Reshaping a minibinder for a nicotinamidase-related amidase

The surface this binder covers has two parts: the end of a helix with the loop that follows it, and the C-terminal tail. Both belong to a nicotinamidase-related amidase from Fulvivirgaceae, and the binder is a small protein of 88 residues. Every structure and binding outcome here is computed, not measured.

The target sequence: MTASEKTALIVIDVQYGIDEAGHWGGNRNNPSAEDNIARLLKHCRALNLPIVIIQHDSVDPSSPFRPGQKGNQLKDFVTVLPGEKSIHKSTANAFIRTDLENFLRAHNISKVIITGFVTNNSVEATARMAGELGFRTTVVSDATASFDKIGVDGATYSSTLIHQVSLSNLKDEYASIATTAEVIASLTPTSKPLIA

The starting binder: MELIKSEVKDGKRLNLVLDEEGNFWLILFPKPGEQLAVHVPAGQLTEEKALELHKKLIGKDFKDLDEFYDEIKEFVKKYLKEKKEAEQ

Folding the sequences together gives this model.
């Protein structure tokens, strides 16, 4: 009998509005992020792990994430299944004015795996707070992504740079950083192979 | 990993899962935070037989991984023996 620390998968803002690249800055890195999120969803569902789907409802009238339009809708592969937790947020931080912490505590969840969009905004804000709240937090580097960003100096910083710096600021302070393959391996239980 | 069947009986969940290598996994969740996992190597069971095994196991109590494993092993051994005899 193998006992493990209870882990939840958190899927952040995987909504059609993310595809409006011009709105976000363009040149998104990690084009396979959605495929990797889908792999993680499949794996966690096969293992009966808690899944939390976060949906952003922007209060900005010009945002593609504003409620009541296609951009606000979850992408098809992120369909919330019976028994999974769905949370709507209006800030970057998924803990703020939501029941996320209460849900995690009530279900004795002590580890969280964070995926979704974007690395330097909702992902970073949520991961930073999860770490501060005492959750063992992992951010999945190839299941998150960023866009180019115009910095305070006026220069354009590449999506890859923004992504890497955001993850680096989280690493070893608030979260561990892992790839999808590493997370899948770490979540896969030791199974006893049947000897032929 | 692809979930083939998931069922709860008597408060215990049993999942039948097919991995990318073609192995069938039987994963028992006897209570929150606990799991017992055994996988059957590719080629030893058809999906139909894996579902039959799932039906046999659902709702049963197992003391530990060894007991869960032995039940699965006996089913698979019996099936493979019957299959070999039928192919003569």
């Amino acid at each position: 009998m193998t006992a493990s620390e209870k882990t939840a998968l958190i899927v952040i803002d995987v909504q059609y509005g993310i595809d409006e690249a011009g709105h976000w800055g363009g040149n998104r890195n990690n084009p396979s992020a959605e495929d990797n999120i889908a792999r993680l969803l499949k794996h966690c569902r096969a293992l009966n792990l808690p899944i939390v789907i976060i949906q952003h409802d922007s209060v900005d009238p010009s945002s593609p994430f504003r409620p009541g339009q296609k951009g606000n809708q979850l992408k098809d592969f992120v369909t919330v299944l019976p028994g999974e937790k769905s949370i709507h947020k209006s800030t970057a931080n998924a803990f703020i004015r939501t029941d996320l912490e209460n849900f995690l505590r009530a279900h004795n969840i002590s580890k969280v795996i964070i995926t979704g969009f974007v690395t330097n905004n909702s992902v970073e804000a949520t991961a930073r707070m999860a770490g501060e709240l005492g959750f063992r937090t992992t951010v999945v580097s190839d299941a998150t992504a960023s866009f180019d960003k115009i910095g305070v100096d006026g220069a354009t910083y590449s999506s890859t740079l923004i992504h890497q710096v955001s993850l680096s600021n989280l690493k070893d302070e608030y979260a561990s950083i892992a790839t999808t393959a590493e997370v899948i391996a770490s979540l896969t239980p030791t199974s006893k192979p049947l000897i032929a | 990993m692809e979930l083939i069947k998931s069922e709860v009986k008597d408060g215990k969940r049993l999942n039948l899962v097919l991995d990318e290598e073609g192995n069938f996994w039987l994963i028992l969740f006897p209570k929150p935070g606990e799991q017992l996992a055994v996988h059957v190597p590719a080629g030893q069971l058809t999906e139909e037989k894996a579902l039959e095994l799932h039906k046999k196991l659902i709702g049963k109590d197992f003391k530990d991984l060894d007991e869960f494993y032995d039940e699965i092993k006996e089913f698979v051994k019996k099936y493979l023996k019957e299959k070999k005899e039928a192919e003569q």

In the starting model, the binder's N-terminus and sheet meet the target's H43, A46, L47 and N48. Its fourth strand pairs with the target's tail, and its second helix covers the target's L194. Each trial alters the reference, meaning the best design so far. Changes are always in the binder.

Trial 1 changes G to A at position 33 and K to I at position 63. Next to the reference, the variant is predicted to bind about equally well. Neither loop residue had a steady contact, and the new alanine only grazes the target's A3. The reference stays.

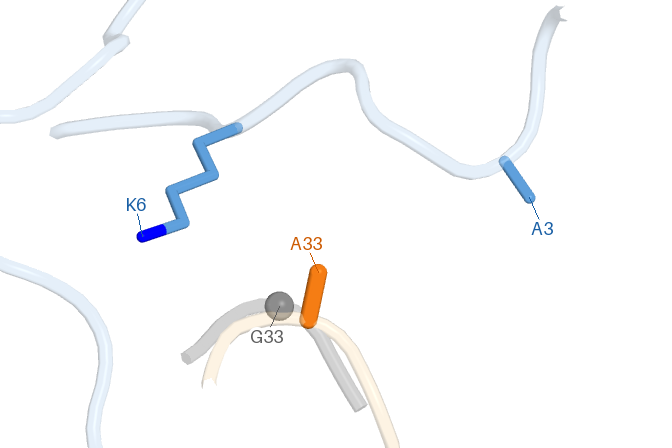
G to A at position 33 near the target's A3 and K6, with the old side chain gray, the new one orange and target residues blue. Each close-up shows one of several predicted models, with close polar atoms joined by dashes; the discussion ignores those that don't recur across predictions.

Trial 2 changes Q to W at position 35 and Y to R at position 69. The predicted verdict is strongly unfavorable, with no reliable binding arrangement. The loop glutamine brushed the target's L47 and P189, while the helix tyrosine lay against its K192 and L194. Tryptophan may crowd the first site, or arginine may repel the lysine at the second.

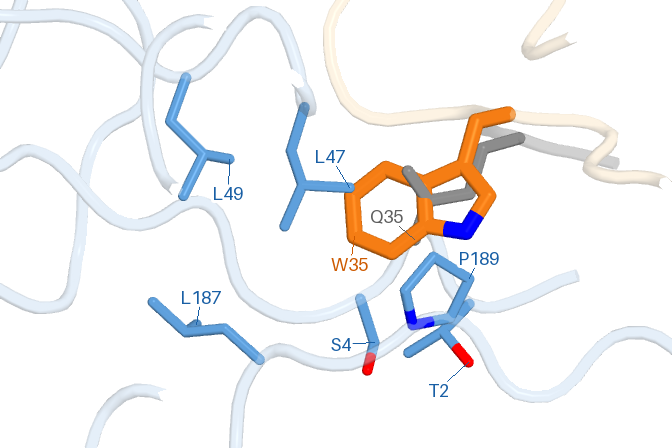
Q to W at position 35, with the target's L47 and P189.

Trial 3 changes F to L at position 29 and L to A at position 36. In a word, the prediction is worse, and by a lot: the complex becomes uncertain. The phenylalanine, on the third strand, covered the target's L47 and N48. The leucine, on the fourth, had no steady contact, though it could support the fold.

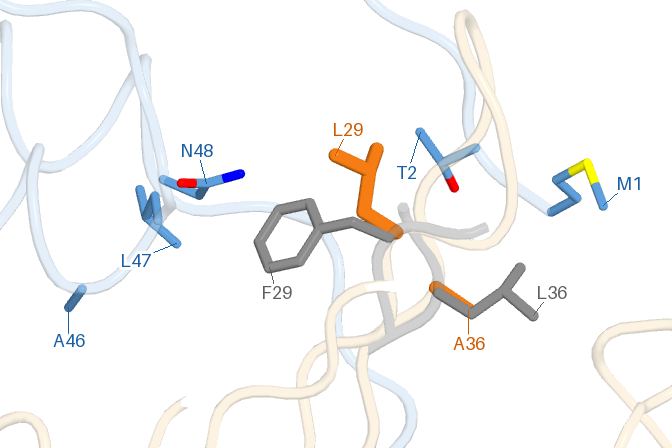
F to L at position 29 and L to A at position 36, laid onto the earlier pose, with the target's L47 and N48.

Trial 4 changes M to S at position 1. This is predicted to reduce affinity sharply, leaving no dependable placement. The terminal methionine rested against the target's H43, and a short, polar serine probably cannot replace that contact.

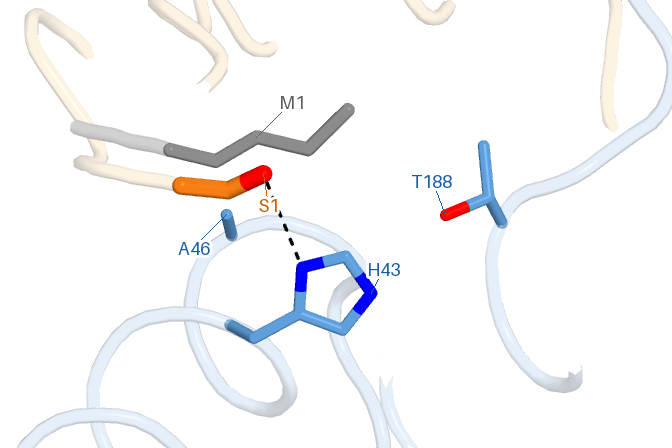
M to S at position 1, with the target's H43 and A46.

Trial 5 changes F to E at position 29. It appears to impair modelled binding severely, and the docking is again unsure. This lone change shows that the position matters, plausibly because a charged carboxylate is a poor substitute for a ring against the target's greasy L47.

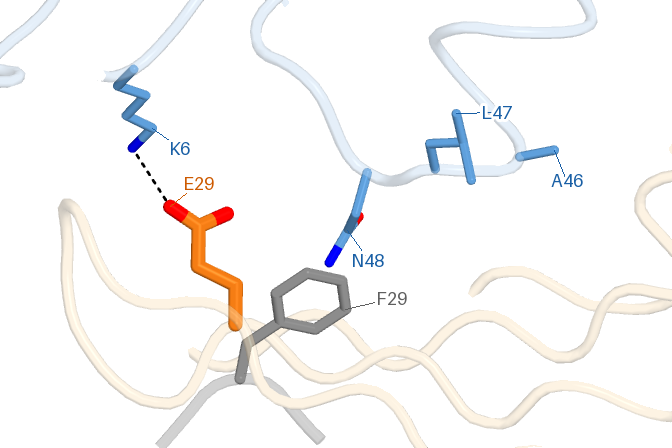
F to E at position 29, with the target's L47 and N48.

Trial 6 changes P to A at position 41. Predicted affinity goes up. The proline, in the loop after the fourth strand, leaned on the target's L194. Alanine instead forms a backbone hydrogen bond with L194 and touches I195, while the binder's Q44 engages the target's I195 and A196. Proline has no backbone NH to donate, so replacing it likely lets the strand pairing run further. This variant becomes the reference.

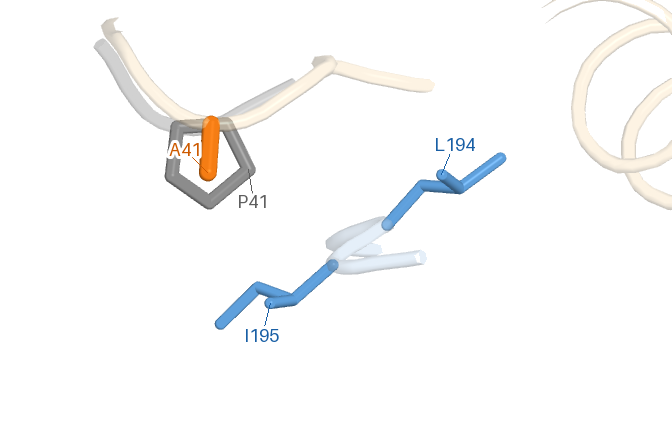
P to A at position 41, with the target's L194 and I195.

Trial 7 changes Q to E at position 35 and A to I at position 42. Against the new reference, predicted binding is far worse, with no trustworthy complex. The glutamine sat against the target's P189, and the alanine had no steady contact. Either the added charge or the added bulk could be disturbing these loops.

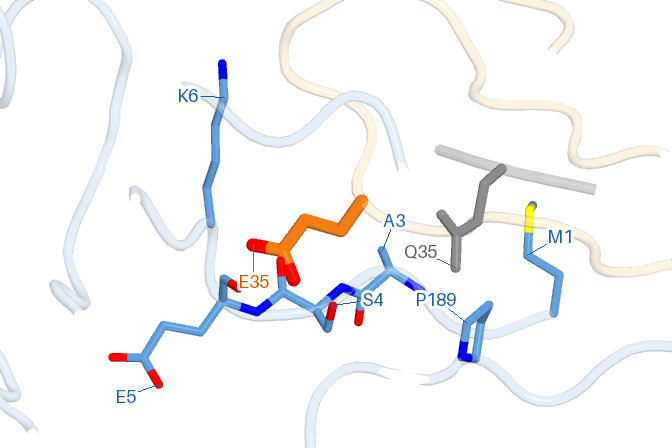
Q to E at position 35, laid onto the earlier pose, with the target's K6 and P189.

Trial 8 changes F to L at position 29 and V to I at position 76. The computed verdict is very unfavorable, and the binder's placement is unresolved. The helix valine touched the target's L194 and A196. Suspicion falls on losing the ring over the target's L47 and N48, as in trials 3 and 5, although leucine is never tested alone there.

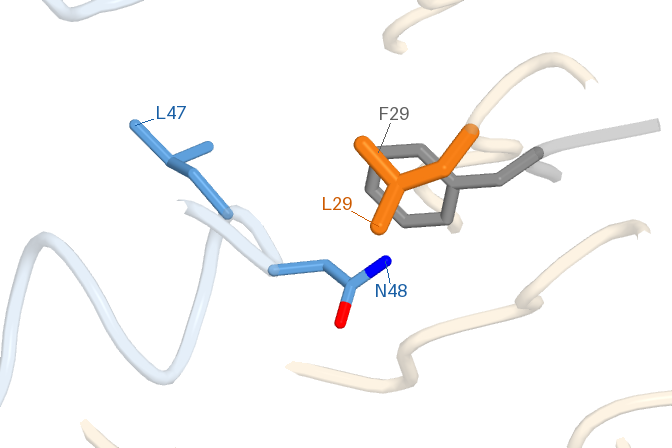
F to L at position 29, laid onto the earlier pose, with the target's L47 and N48.

Trial 9 changes R to E at position 13, on the second strand. Summed up briefly, the prediction is much worse. Glutamate still hydrogen bonds to the target's N48 but no longer lies against it. The binder's F29 also loses its contacts, and its N15 lets go of the target's A46 backbone. Arginine's long side chain seems to hold this patch together.

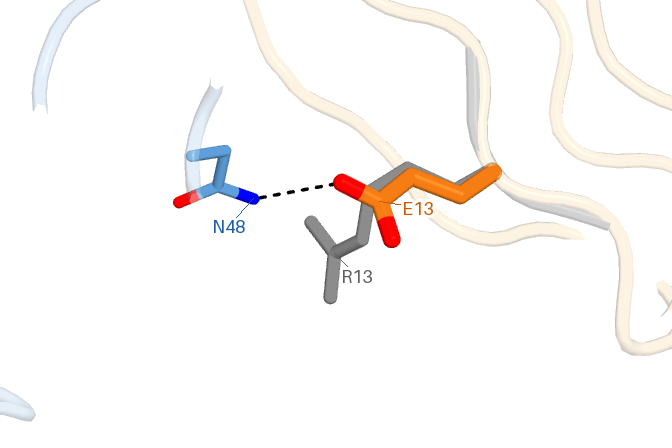
R to E at position 13, with the old binder laid onto the new pose and the target's N48.

Trial 10 changes L to P at position 3 and L to K at position 36. The pair is predicted to cut affinity heavily, and no convincing complex emerges. The first leucine contacted the target's A46, while the second had no steady partner. Proline could break the first strand, though lysine may share the blame.

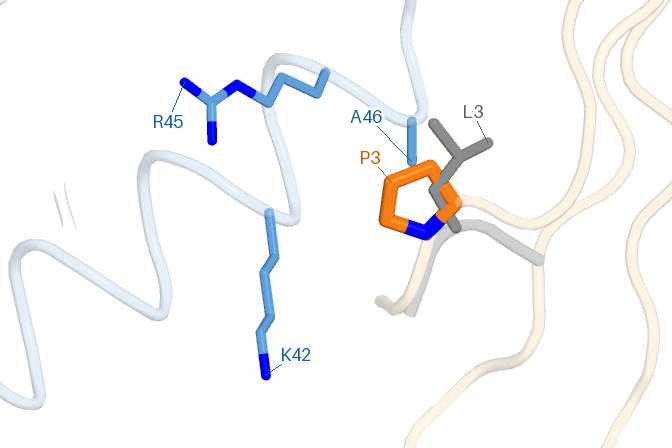
L to P at position 3, with the target's R45 and A46.

Trial 11 changes Y to W at position 69 and L to E at position 80, both in the second helix. This appears to impair predicted binding. Tryptophan keeps the tyrosine's contacts with the target's K192 and L194 and adds a hydrogen bond to the P193 backbone. However, glutamate loses leucine's faint touch on the target's A196, and the binder's V38 and V76 lose contacts with the tail. Looser nonpolar packing may outweigh the new bond.

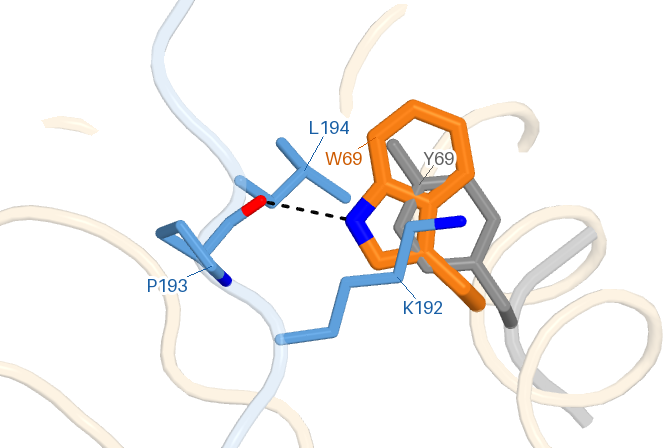
Y to W at position 69, with the target's K192, P193 and L194.

Trial 12 changes V to A at position 17 and G to D at position 33. Computed affinity rises. On the second strand, alanine only skims the target's A46, which valine pressed against, and the aspartate has no steady contact. Elsewhere, the binder's M1 gains backbone hydrogen bonding to the target's H43, and its E2 forms a salt bridge with the target's K42. A smaller side chain may let the N-terminus settle closer, but neither change is isolated. Both enter the reference.

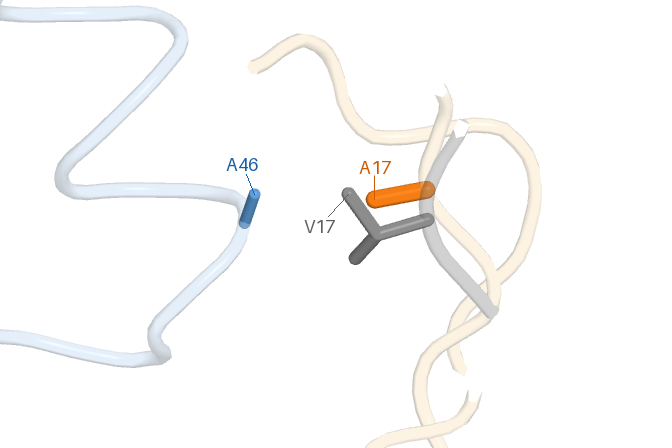
V to A at position 17, with the target's A46.

Trial 13 changes D to G at position 66 and V to A at position 76. Compared with the reference, the variant is predicted to bind better. Both second-helix positions give something up: a salt bridge to the target's K192 and packing against its L194. Meanwhile, the binder's D33 pairs with the target's K6, and its K77 reaches the target's A196. A shift in seating could explain the gain, though the contacts do not show which change is responsible. Both are carried forward.

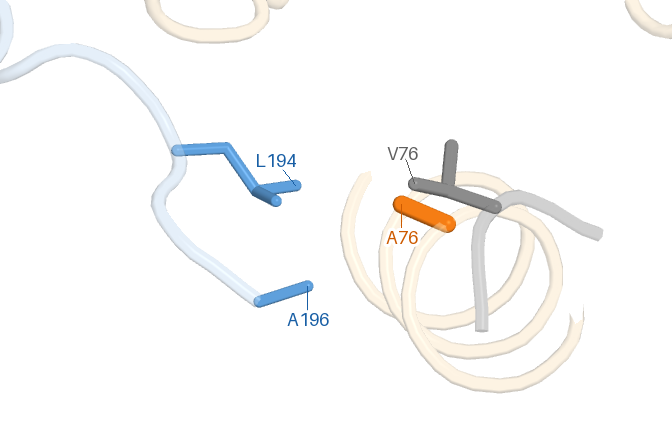
V to A at position 76, with the target's L194 and A196.

Trial 14 changes L to E at position 3. The predicted verdict is unfavorable. Glutamate touches the target's A46 just as leucine did, so the contacts alone do not explain the drop. Holding a charge against a methyl group may be the cost.

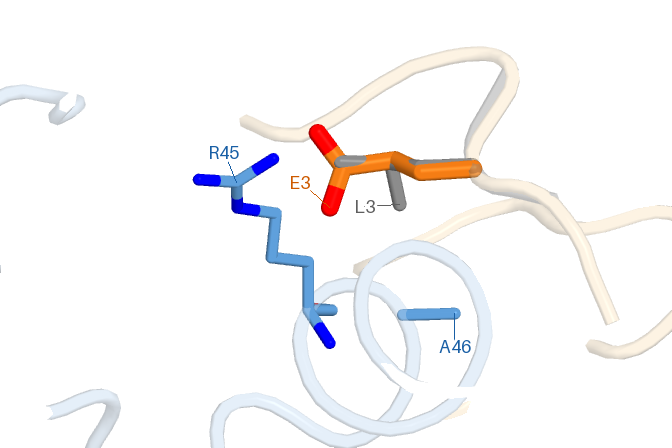
L to E at position 3, with the target's R45 and A46.

Trial 15 changes A to F at position 17 and A to F at position 41. The prediction, in short, is far worse, with no credible docking. One alanine sat just beside the target's A46, and the other paired with its L194 backbone. A large ring at either site could push the partners apart.

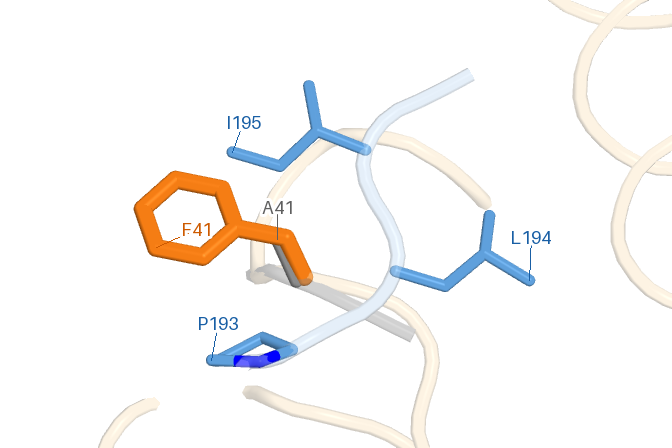
A to F at position 41, laid onto the earlier pose, with the target's P193, L194 and I195.

Trial 16 changes M to F at position 1. The change is expected to lower affinity greatly. The ring keeps methionine's contacts with the target's H43 and A46 and adds L47, but the backbone hydrogen bonding to H43 disappears. With serine also faring badly, the site seems to prefer a long, flexible, nonpolar side chain.

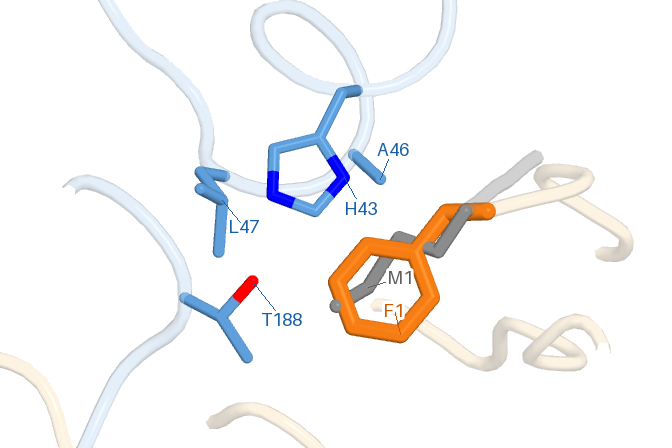
M to F at position 1, with the target's H43, A46 and L47.

Trial 17 changes Q to Y at position 44, in a loop. It appears to weaken modelled binding. Tyrosine retains the hydrogen bond to the target's A196 backbone and spreads from I195 onto L194 and A196. Yet the binder's V38 and K77 lose their hold on the tail, suggesting that the ring displaces useful contacts.

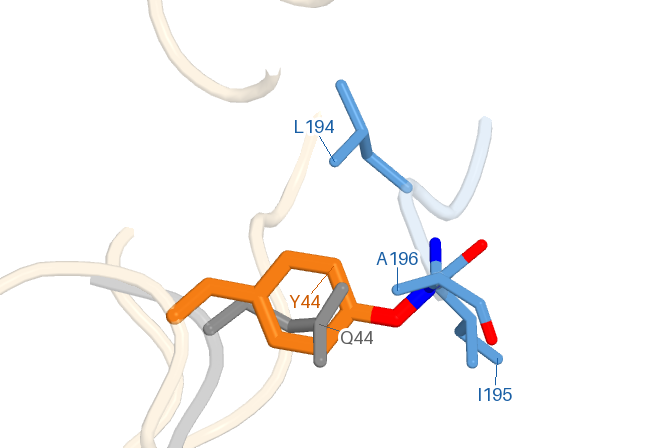
Q to Y at position 44, with the target's L194, I195 and A196.

Trial 18 changes A to L at position 76. Predicted affinity stays about level. Leucine sits against the target's A196, which alanine hardly reached, but the binder's K77 loses that same partner. This looks like an even exchange, and the reference stands.

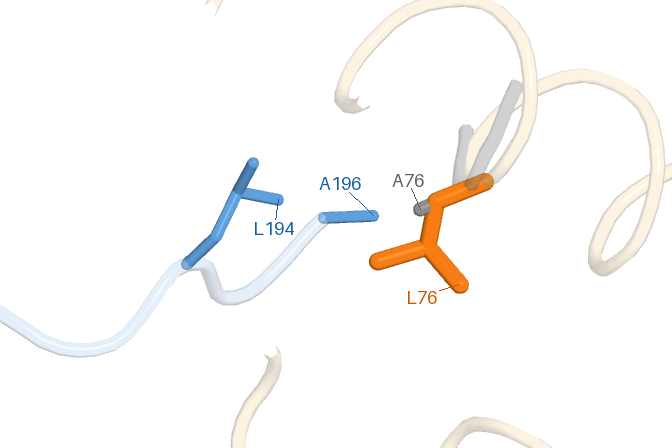
A to L at position 76, with the target's L194 and A196.

The best design overall comes from trial 13. It has alanine at positions 17, 41 and 76, aspartate at 33 and glycine at 66. Its modelled interface is confident, and it is predicted to bind far better than the start.

The final binder: MELIKSEVKDGKRLNLALDEEGNFWLILFPKPDEQLAVHVAAGQLTEEKALELHKKLIGKDFKDLGEFYDEIKEFAKKYLKEKKEAEQ

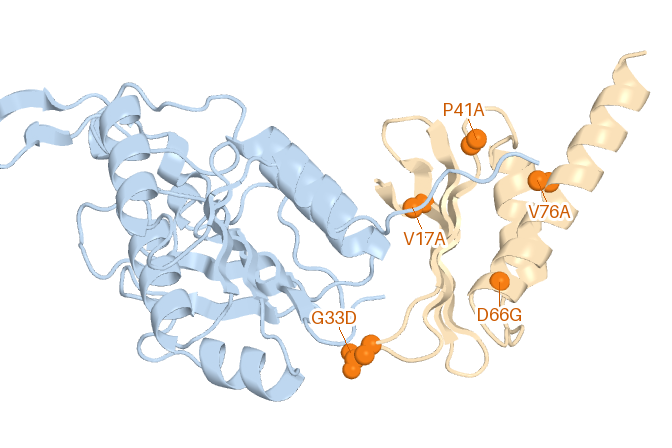
The final complex, with the target pale blue, the binder pale orange and side chains that differ from the start as orange spheres.

At the target's helix and loop, the predictions favor a binder with flexible methionine at position 1, nonpolar leucine at 3, long arginine at 13 and aromatic phenylalanine at 29. Alanine at 17 and aspartate at 33 are favored as a pair, and in the final model the binder's acidic E2, E20 and D33 meet the target's K42, R39 and K6.

Along the tail, the predictions favor backbone pairing through binder positions 39 and 41, with alanine over proline at 41 and glutamine over tyrosine at 44. The binder's V38, Y69, I72 and K73 supply nonpolar surface around the target's L194, while position 76 accepts alanine or leucine. The models argue against glutamate at 3, 13 or 29, serine at 1, and added rings at 1 or 44, where touching more of the target comes with the loss of existing contacts.